Engineer: A lone arginine sits among the acidic side chains on the strands of this site, part of a PRC-barrel domain-containing protein from Alphaproteobacteria.

The target is: MNKFAPFLFGSALLLSACNDQEEQVEDRIEEQAEQSAQESGDTPVALGLTERQLLDAEILAADGTELGDVEAVTKDADGNATELLIEVEDSDPDRYVTIPIDGLTVTTRGNDTDLSSEMTMEDIGSLPDAQIQ

The starting minibinder, 65 residues long, is: NEEDELFDRYLRRLFYRVIATGSEEAARRFHKYLKSLYRQARGQQFRIVRKYIRLLKGYRRARKQ

This is the structural model for those sequences.
Amino acid sequence: MNKFAPFLFGSALLLSACNDQEEQVEDRIEEQAEQSAQESGDTPVALGLTERQLLDAEILAADGTELGDVEAVTKDADGNATELLIEVEDSDPDRYVTIPIDGLTVTTRGNDTDLSSEMTMEDIGSLPDAQIQ
Amino acid sequence: NEEDELFDRYLRRLFYRVIATGSEEAARRFHKYLKSLYRQARGQQFRIVRKYIRLLKGYRRARKQ
């Protein structure tokens, strides 16, 4: 929580202050994800994929429906990816959930590498919101 | 500043070209491109790229209805 004057100019005066905090959280997530992907480099972290490949992937249901986009990767102490932070497709406001890497399979669409899940959009809807929103 | 305006104008032109195609594949690829830019953006560019991501998501939703 940013408590300094530039970002906390009287919450009563700047009703958009909540939007600024959400934008800052999203910006931090993207910066941390990029940094983490740079640190792991070309080392695969799951499914034979690097962290950057996971961050560029979309999650697809079995019928090809887009469930969402990978925004961040959680790794265990050994550097293996265990969970993905997903921005749910077509959510407004933006909704984020965490899903396990277990159960995902690699698929391709043209030159893109994506991930297929046995979950449906209904399953995604039943998940708790991630703590970032 | 002027550099941010040029960046905004550049992305706006690309956005209009993408929607002019009427292609969902073009929209999907542009979405991936914008996300890549967002991860690399600095300063005010985060806000500009996020604007186009939101516009593109709205466009794609409207087409699915």

Analyst: All structures and outcomes here are computed, not measured, with each effect judged by comparing predicted interfaces. Each variant builds on the baseline, the best design so far.

Engineer: Binder F46, on helix 3, rests against target D27 and E31. What does F46V do?

Analyst: It comes out far ahead in the prediction and becomes the baseline. Valine keeps only the D27 contact, and binder Y38 now packs there too. A small side chain probably suits this acidic helix better than a bulky ring.

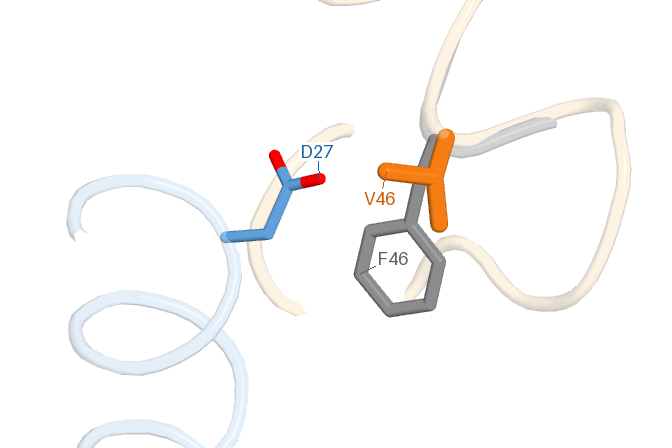
F46V beside target D27, with the old side chain gray, the new one orange and target residues blue. Here and below, any dashes link polar atoms that lie close in one sampled model; the text follows the consensus of the predictions, so the two can differ.

Engineer: What about I19E, R50Y and K57H? Binder I19 has no stable contact, while R50 forms salt bridges with target E23 and D27, and K57 with E87 and D94.

Analyst: The predicted effect is strongly negative, with no reliable placement of the binder. Losing two positive charges that face carboxylates is a plausible cause.

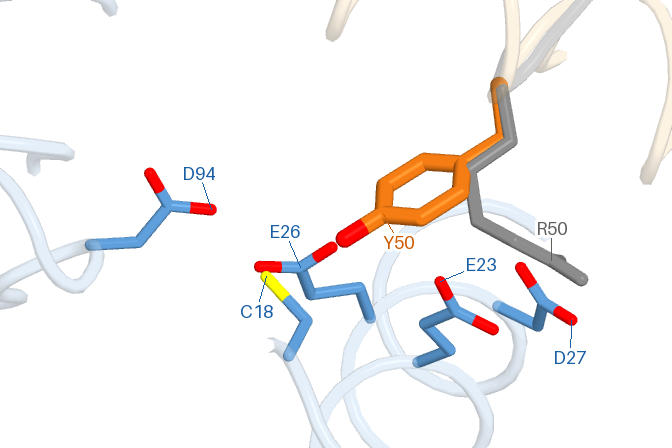
R50Y with target E23, E26 and D27.

Engineer: And R12E with R28K? Binder R12 lacks a steady partner; R28 lies against target E58 and R109, that strand arginine, and pairs with D112.

Analyst: This variant falls far behind. The binder shifts, and K28 only grazes target E66. Lysine may not replace arginine's broad, flat tip, though the added negative charge could also hurt.

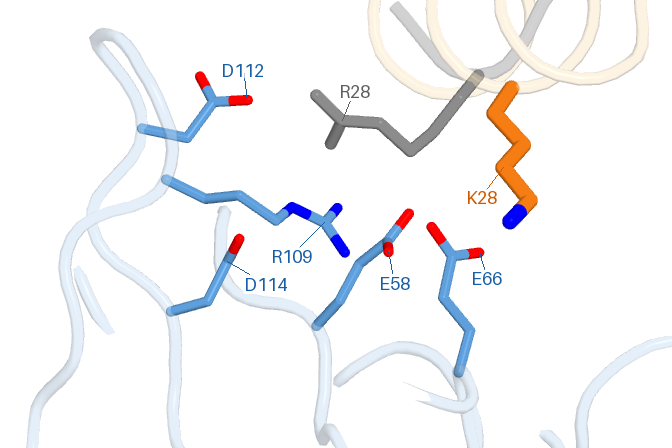
R28K with target E58, E66, R109 and D112.

Engineer: Suppose R28Y comes with Y38L and R61N? Besides R28's contacts, this involves Y38, which hydrogen-bonds to target D27 and touches E30, and R61, which meets target D92 and the S91 backbone.

Analyst: It comes out far behind, and the binding arrangement is uncertain. Lost charges and hydrogen bonds probably contribute, but no substitution is isolated.

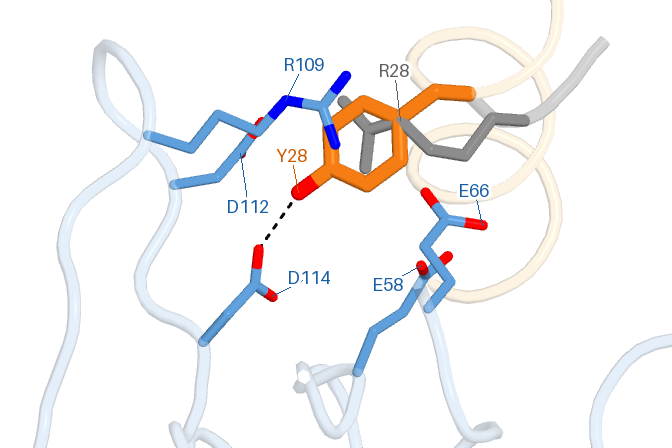
R28Y with target E58, R109 and D112.

Engineer: Binder K35 touches target D69, hydrogen-bonds to the V70 backbone and pairs with E71. How does K35E fare?

Analyst: The predicted effect is large and negative, leaving no dependable complex. Glutamate cannot donate that hydrogen bond and is probably repelled by both acids.

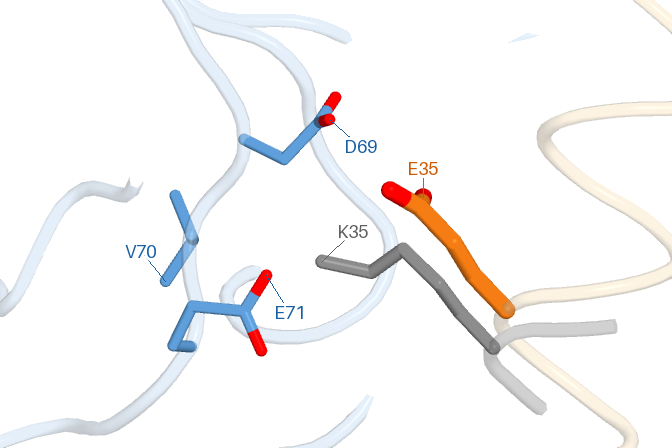
K35E with target D69, V70 and E71.

Engineer: What of R29H, K32I and R50K? Binder R29 pairs with target D112, and R50 with E23 and D27. Binder K32 bridges target D112 and D114 while contacting E58 and the D56 backbone.

Analyst: They land far behind in the prediction, without a convincing docked position. Isoleucine cannot supply lysine's polar bonds, which may matter, although the other substitutions remain suspects.

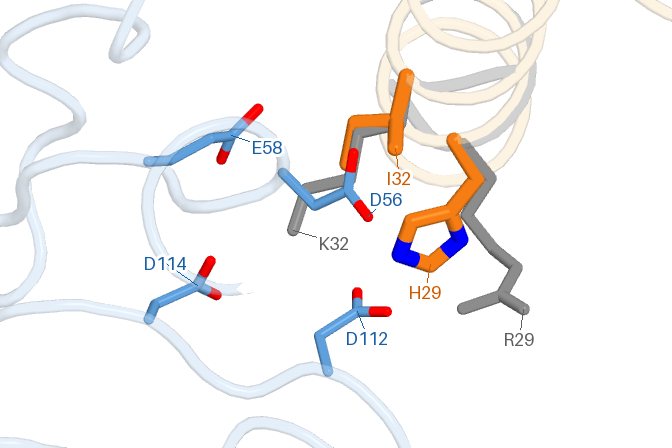
K32I and R29H with target D56, E58, D112 and D114.

Engineer: And Y16E with Y38R? Binder Y16 has no lasting contact, and Y38 sits on target D27 and E30.

Analyst: The pair comes out behind. R38 forms salt bridges with target E30 and E71, but the binder shifts and its K35 loses E71. Either that rearrangement or Y16E may outweigh the new bridges.

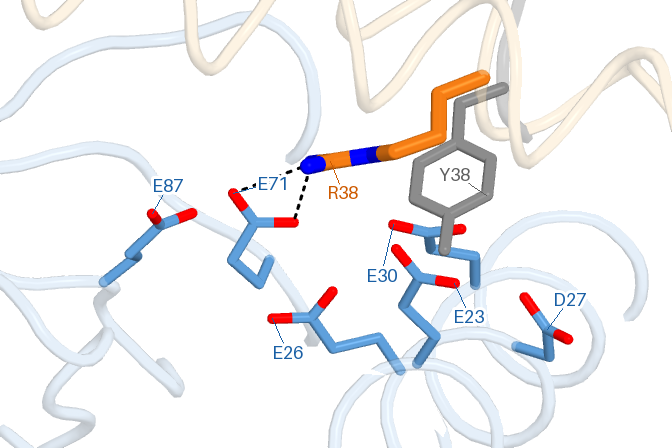
Y38R with target D27, E30 and E71.

Engineer: How about K32Y, A62L and K64H? Binder K32 bridges target D112 and D114, A62 has no regular partner, and K64 pairs with target D90.

Analyst: The predicted effect is sharply negative, and no trustworthy arrangement emerges. Removing two lysines from acidic partners is the likely reason.

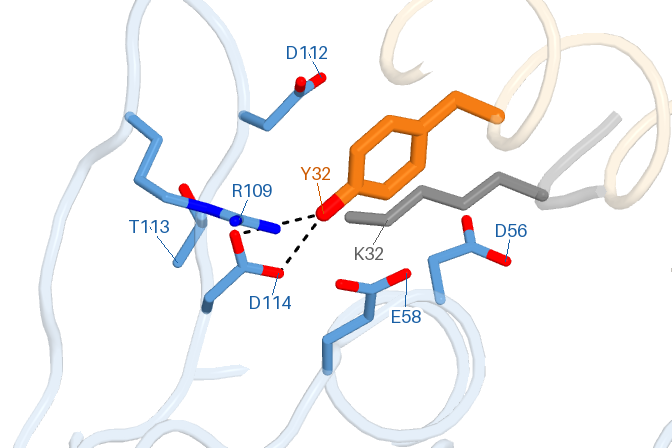
K32Y with target D56, E58, D112 and D114.

Engineer: Consider H31F, Y38R and Q40R on helix 2. Binder H31 grazes target D69, Y38 contacts D27 and E30, and Q40 leans on E34.

Analyst: Together they come out ahead, and all three join the baseline. F31 packs against target E58 and D69, R38 bridges E30 and E71, and R40 stays on E34. The binder shifts, and its R47 gains target E23 and D27. Better packing and added positive charge may both help, but Y38R also appears in a losing variant and cannot take sole credit.

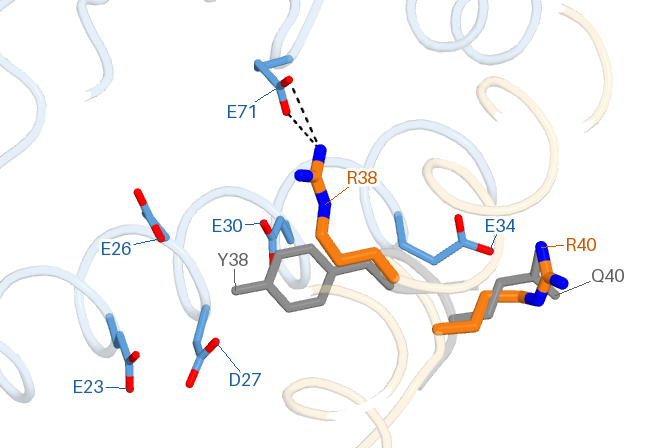
Y38R and Q40R with target E30, E34 and E71.

Engineer: What follows from R29Q and R61K? Binder R29 now only brushes target N111 and D112, while R61 forms a salt bridge with D90.

Analyst: The predicted effect is negative. Q29 keeps the faint contacts, and K61 touches D90 without the bridge. Lysine's shorter reach or the charge lost at 29 could explain it.

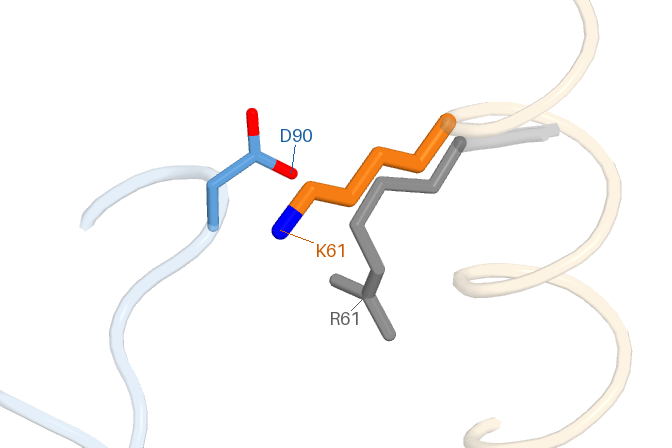
R61K beside target D90.

Engineer: And K32N with R39M? Binder K32 contacts target E58, D112 and D114. Binder R39 lies along target E30, A33 and L55, bridging E34 and D56.

Analyst: That variant ends up far behind, its placement unresolved. Neutral side chains cannot form these salt bridges, which probably anchor helix 2.

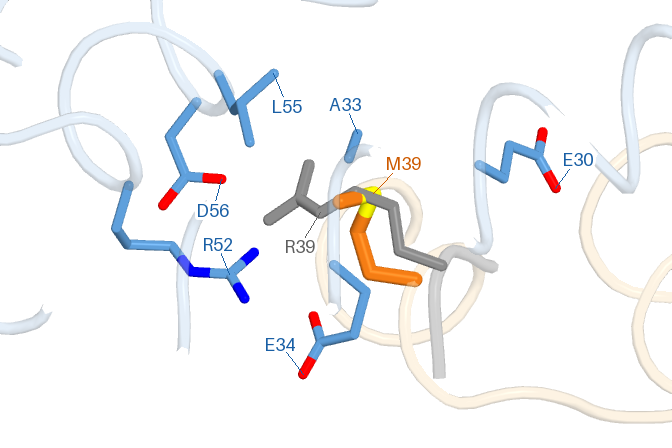
R39M with target E30, E34, L55 and D56.

Engineer: Binder E25 only skims target G110 and N111. What does E25Q change?

Analyst: It comes out behind in the prediction. Q25 has no stable contact, and binder K32 trades target E58 for the D56 backbone. These contacts do not clearly explain the loss.

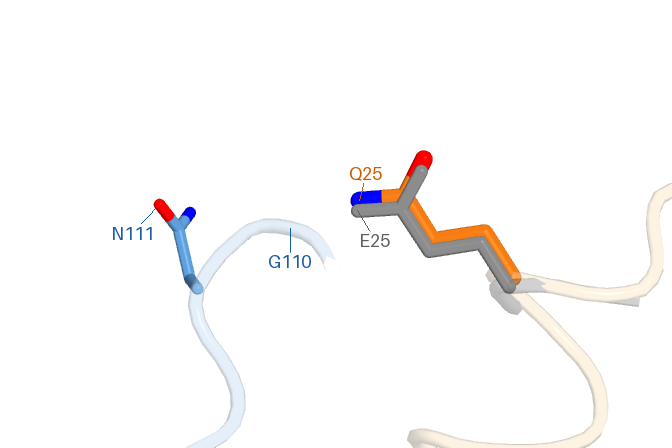
E25Q with target G110 and N111.

Engineer: What about R28W alone? Binder R28 now lies against target R109, hydrogen-bonds to its backbone and pairs with D112.

Analyst: The predicted effect is strongly negative. Tryptophan touches both residues but makes neither polar bond, and binder R39 and R40 lose packing against target E34. Bulk alone seems insufficient here.

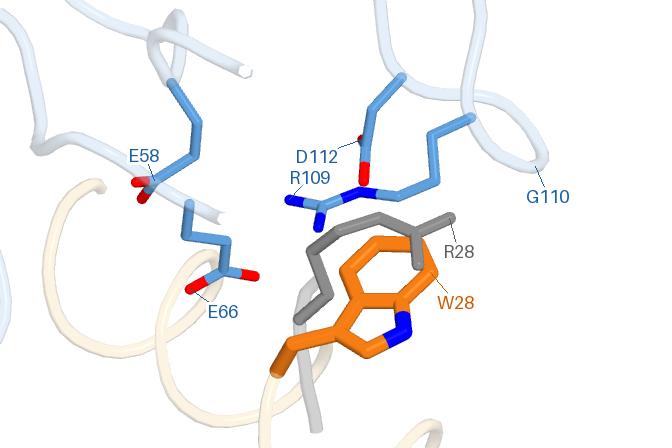
R28W with target R109 and D112.

Engineer: Binder F31 rests on target E58 and D69. How does F31Y compare?

Analyst: It falls far behind. Tyrosine gains a hydrogen bond to D69 but no longer packs against E58. The new bond may not repay the cost of stripping water from the hydroxyl and repositioning the ring.

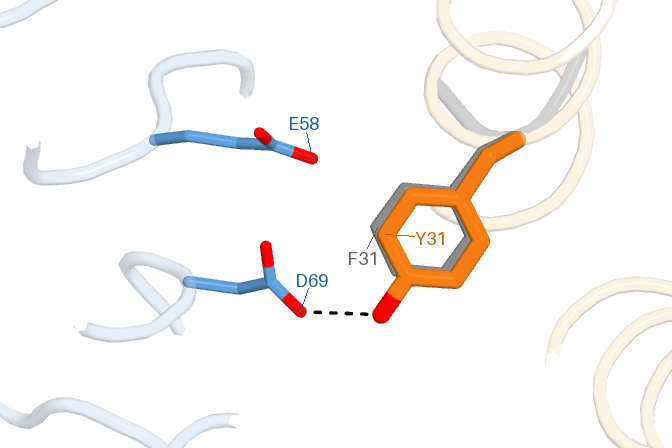
F31Y with target E58 and D69.

Engineer: And R28E with R50V? Binder R28 holds target R109 and D112, while R50 now bridges target E26, D27 and E30.

Analyst: A large negative effect is predicted, with no credible docking. Glutamate probably repels D112, and valine offers the acidic helix no countercharge.

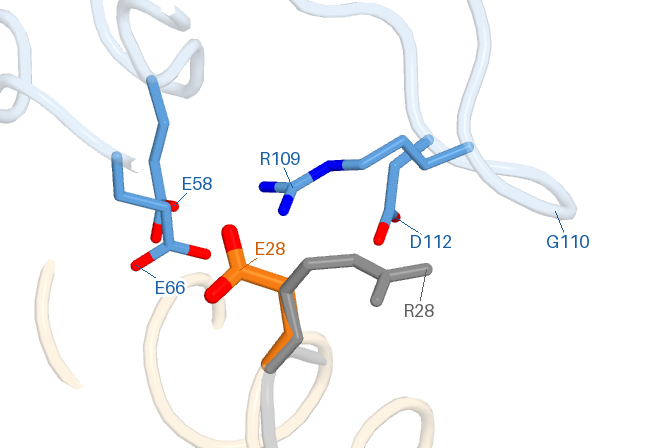
R28E with target E58, R109 and D112.

Engineer: What happens with R29Q, F31H and S36A? Binder F31 packs against target E58 and D69; R29 lightly touches N111 and D112, and S36 grazes D56.

Analyst: They come out far behind. Q29 hydrogen-bonds to D112, but H31 scarcely reaches D69, A36 has no steady partner, and binder R39 loses target E30 and E34. Reduced packing at 31 and 39 may be responsible.

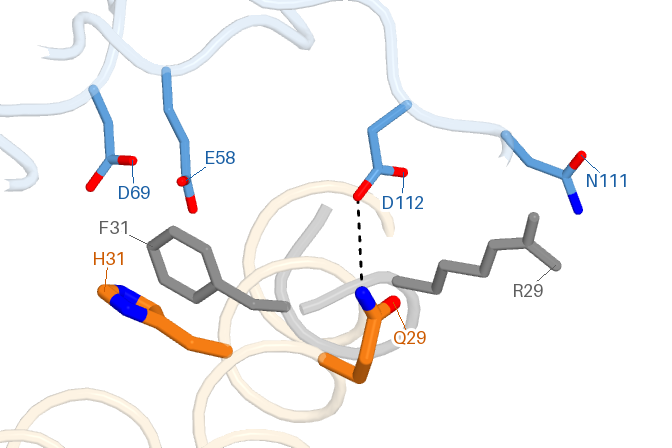
F31H and R29Q with target E58, D69, N111 and D112.

Engineer: How do V18A and R63L fare? Neither binder residue has a steady target contact.

Analyst: The predicted effect is positive, and both are kept. Neither new side chain engages the target, while binder R60 moves near the like-charged target R109. The contacts do not explain the gain.

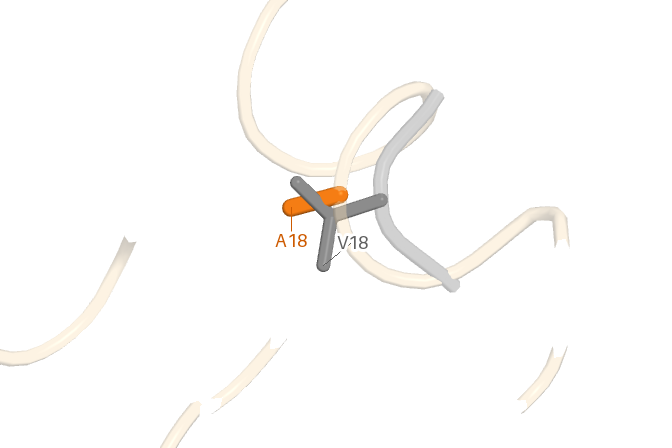
V18A, with no target residue close enough to be drawn.

Engineer: Which design is best overall?

Analyst: The one carrying V18A, H31F, Y38R, Q40R, F46V and R63L, which comes out far ahead of the start and has a confidently predicted interface.

Its sequence is: NEEDELFDRYLRRLFYRAIATGSEEAARRFFKYLKSLRRRARGQQVRIVRKYIRLLKGYRRALKQ

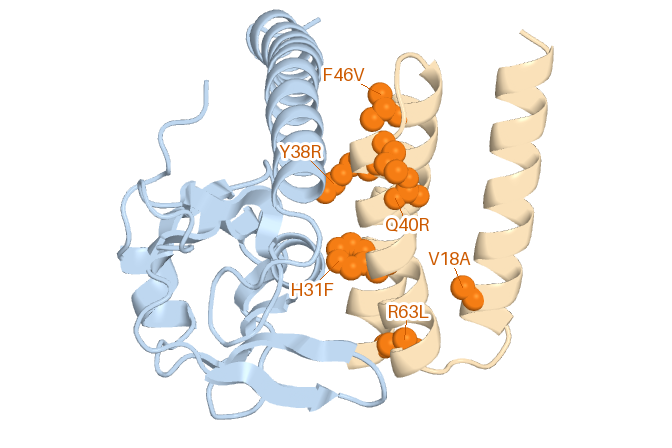
The final complex, with the target pale blue, the binder pale orange and side chains that differ from the start as orange spheres.

Engineer: So what does this target want from a binder?

Analyst: The predictions favor long, positive side chains matched to particular acids. On binder helix 2, R28 engages target D112 and the R109 backbone despite the neighboring like charge. K32 pairs with target D112 and D114, K35 with D69 and E71, R38 with E30 and E71, and R39 with E34 and D56. On binder helix 3, R50 meets target E26, D27 and E30, while K57, R61 and K64 reach acids mostly in loops. Single substitutions support R28 and K35; the evidence for the others comes from combinations.

The predictions also favor phenylalanine over tyrosine at binder position 31, and compact valine over phenylalanine at 46. They disfavor reversing or removing the salt-bridging charges, or trading them for aromatic bulk. Net charge is not a sufficient guide, however, since neutralizing binder E25 also comes out behind.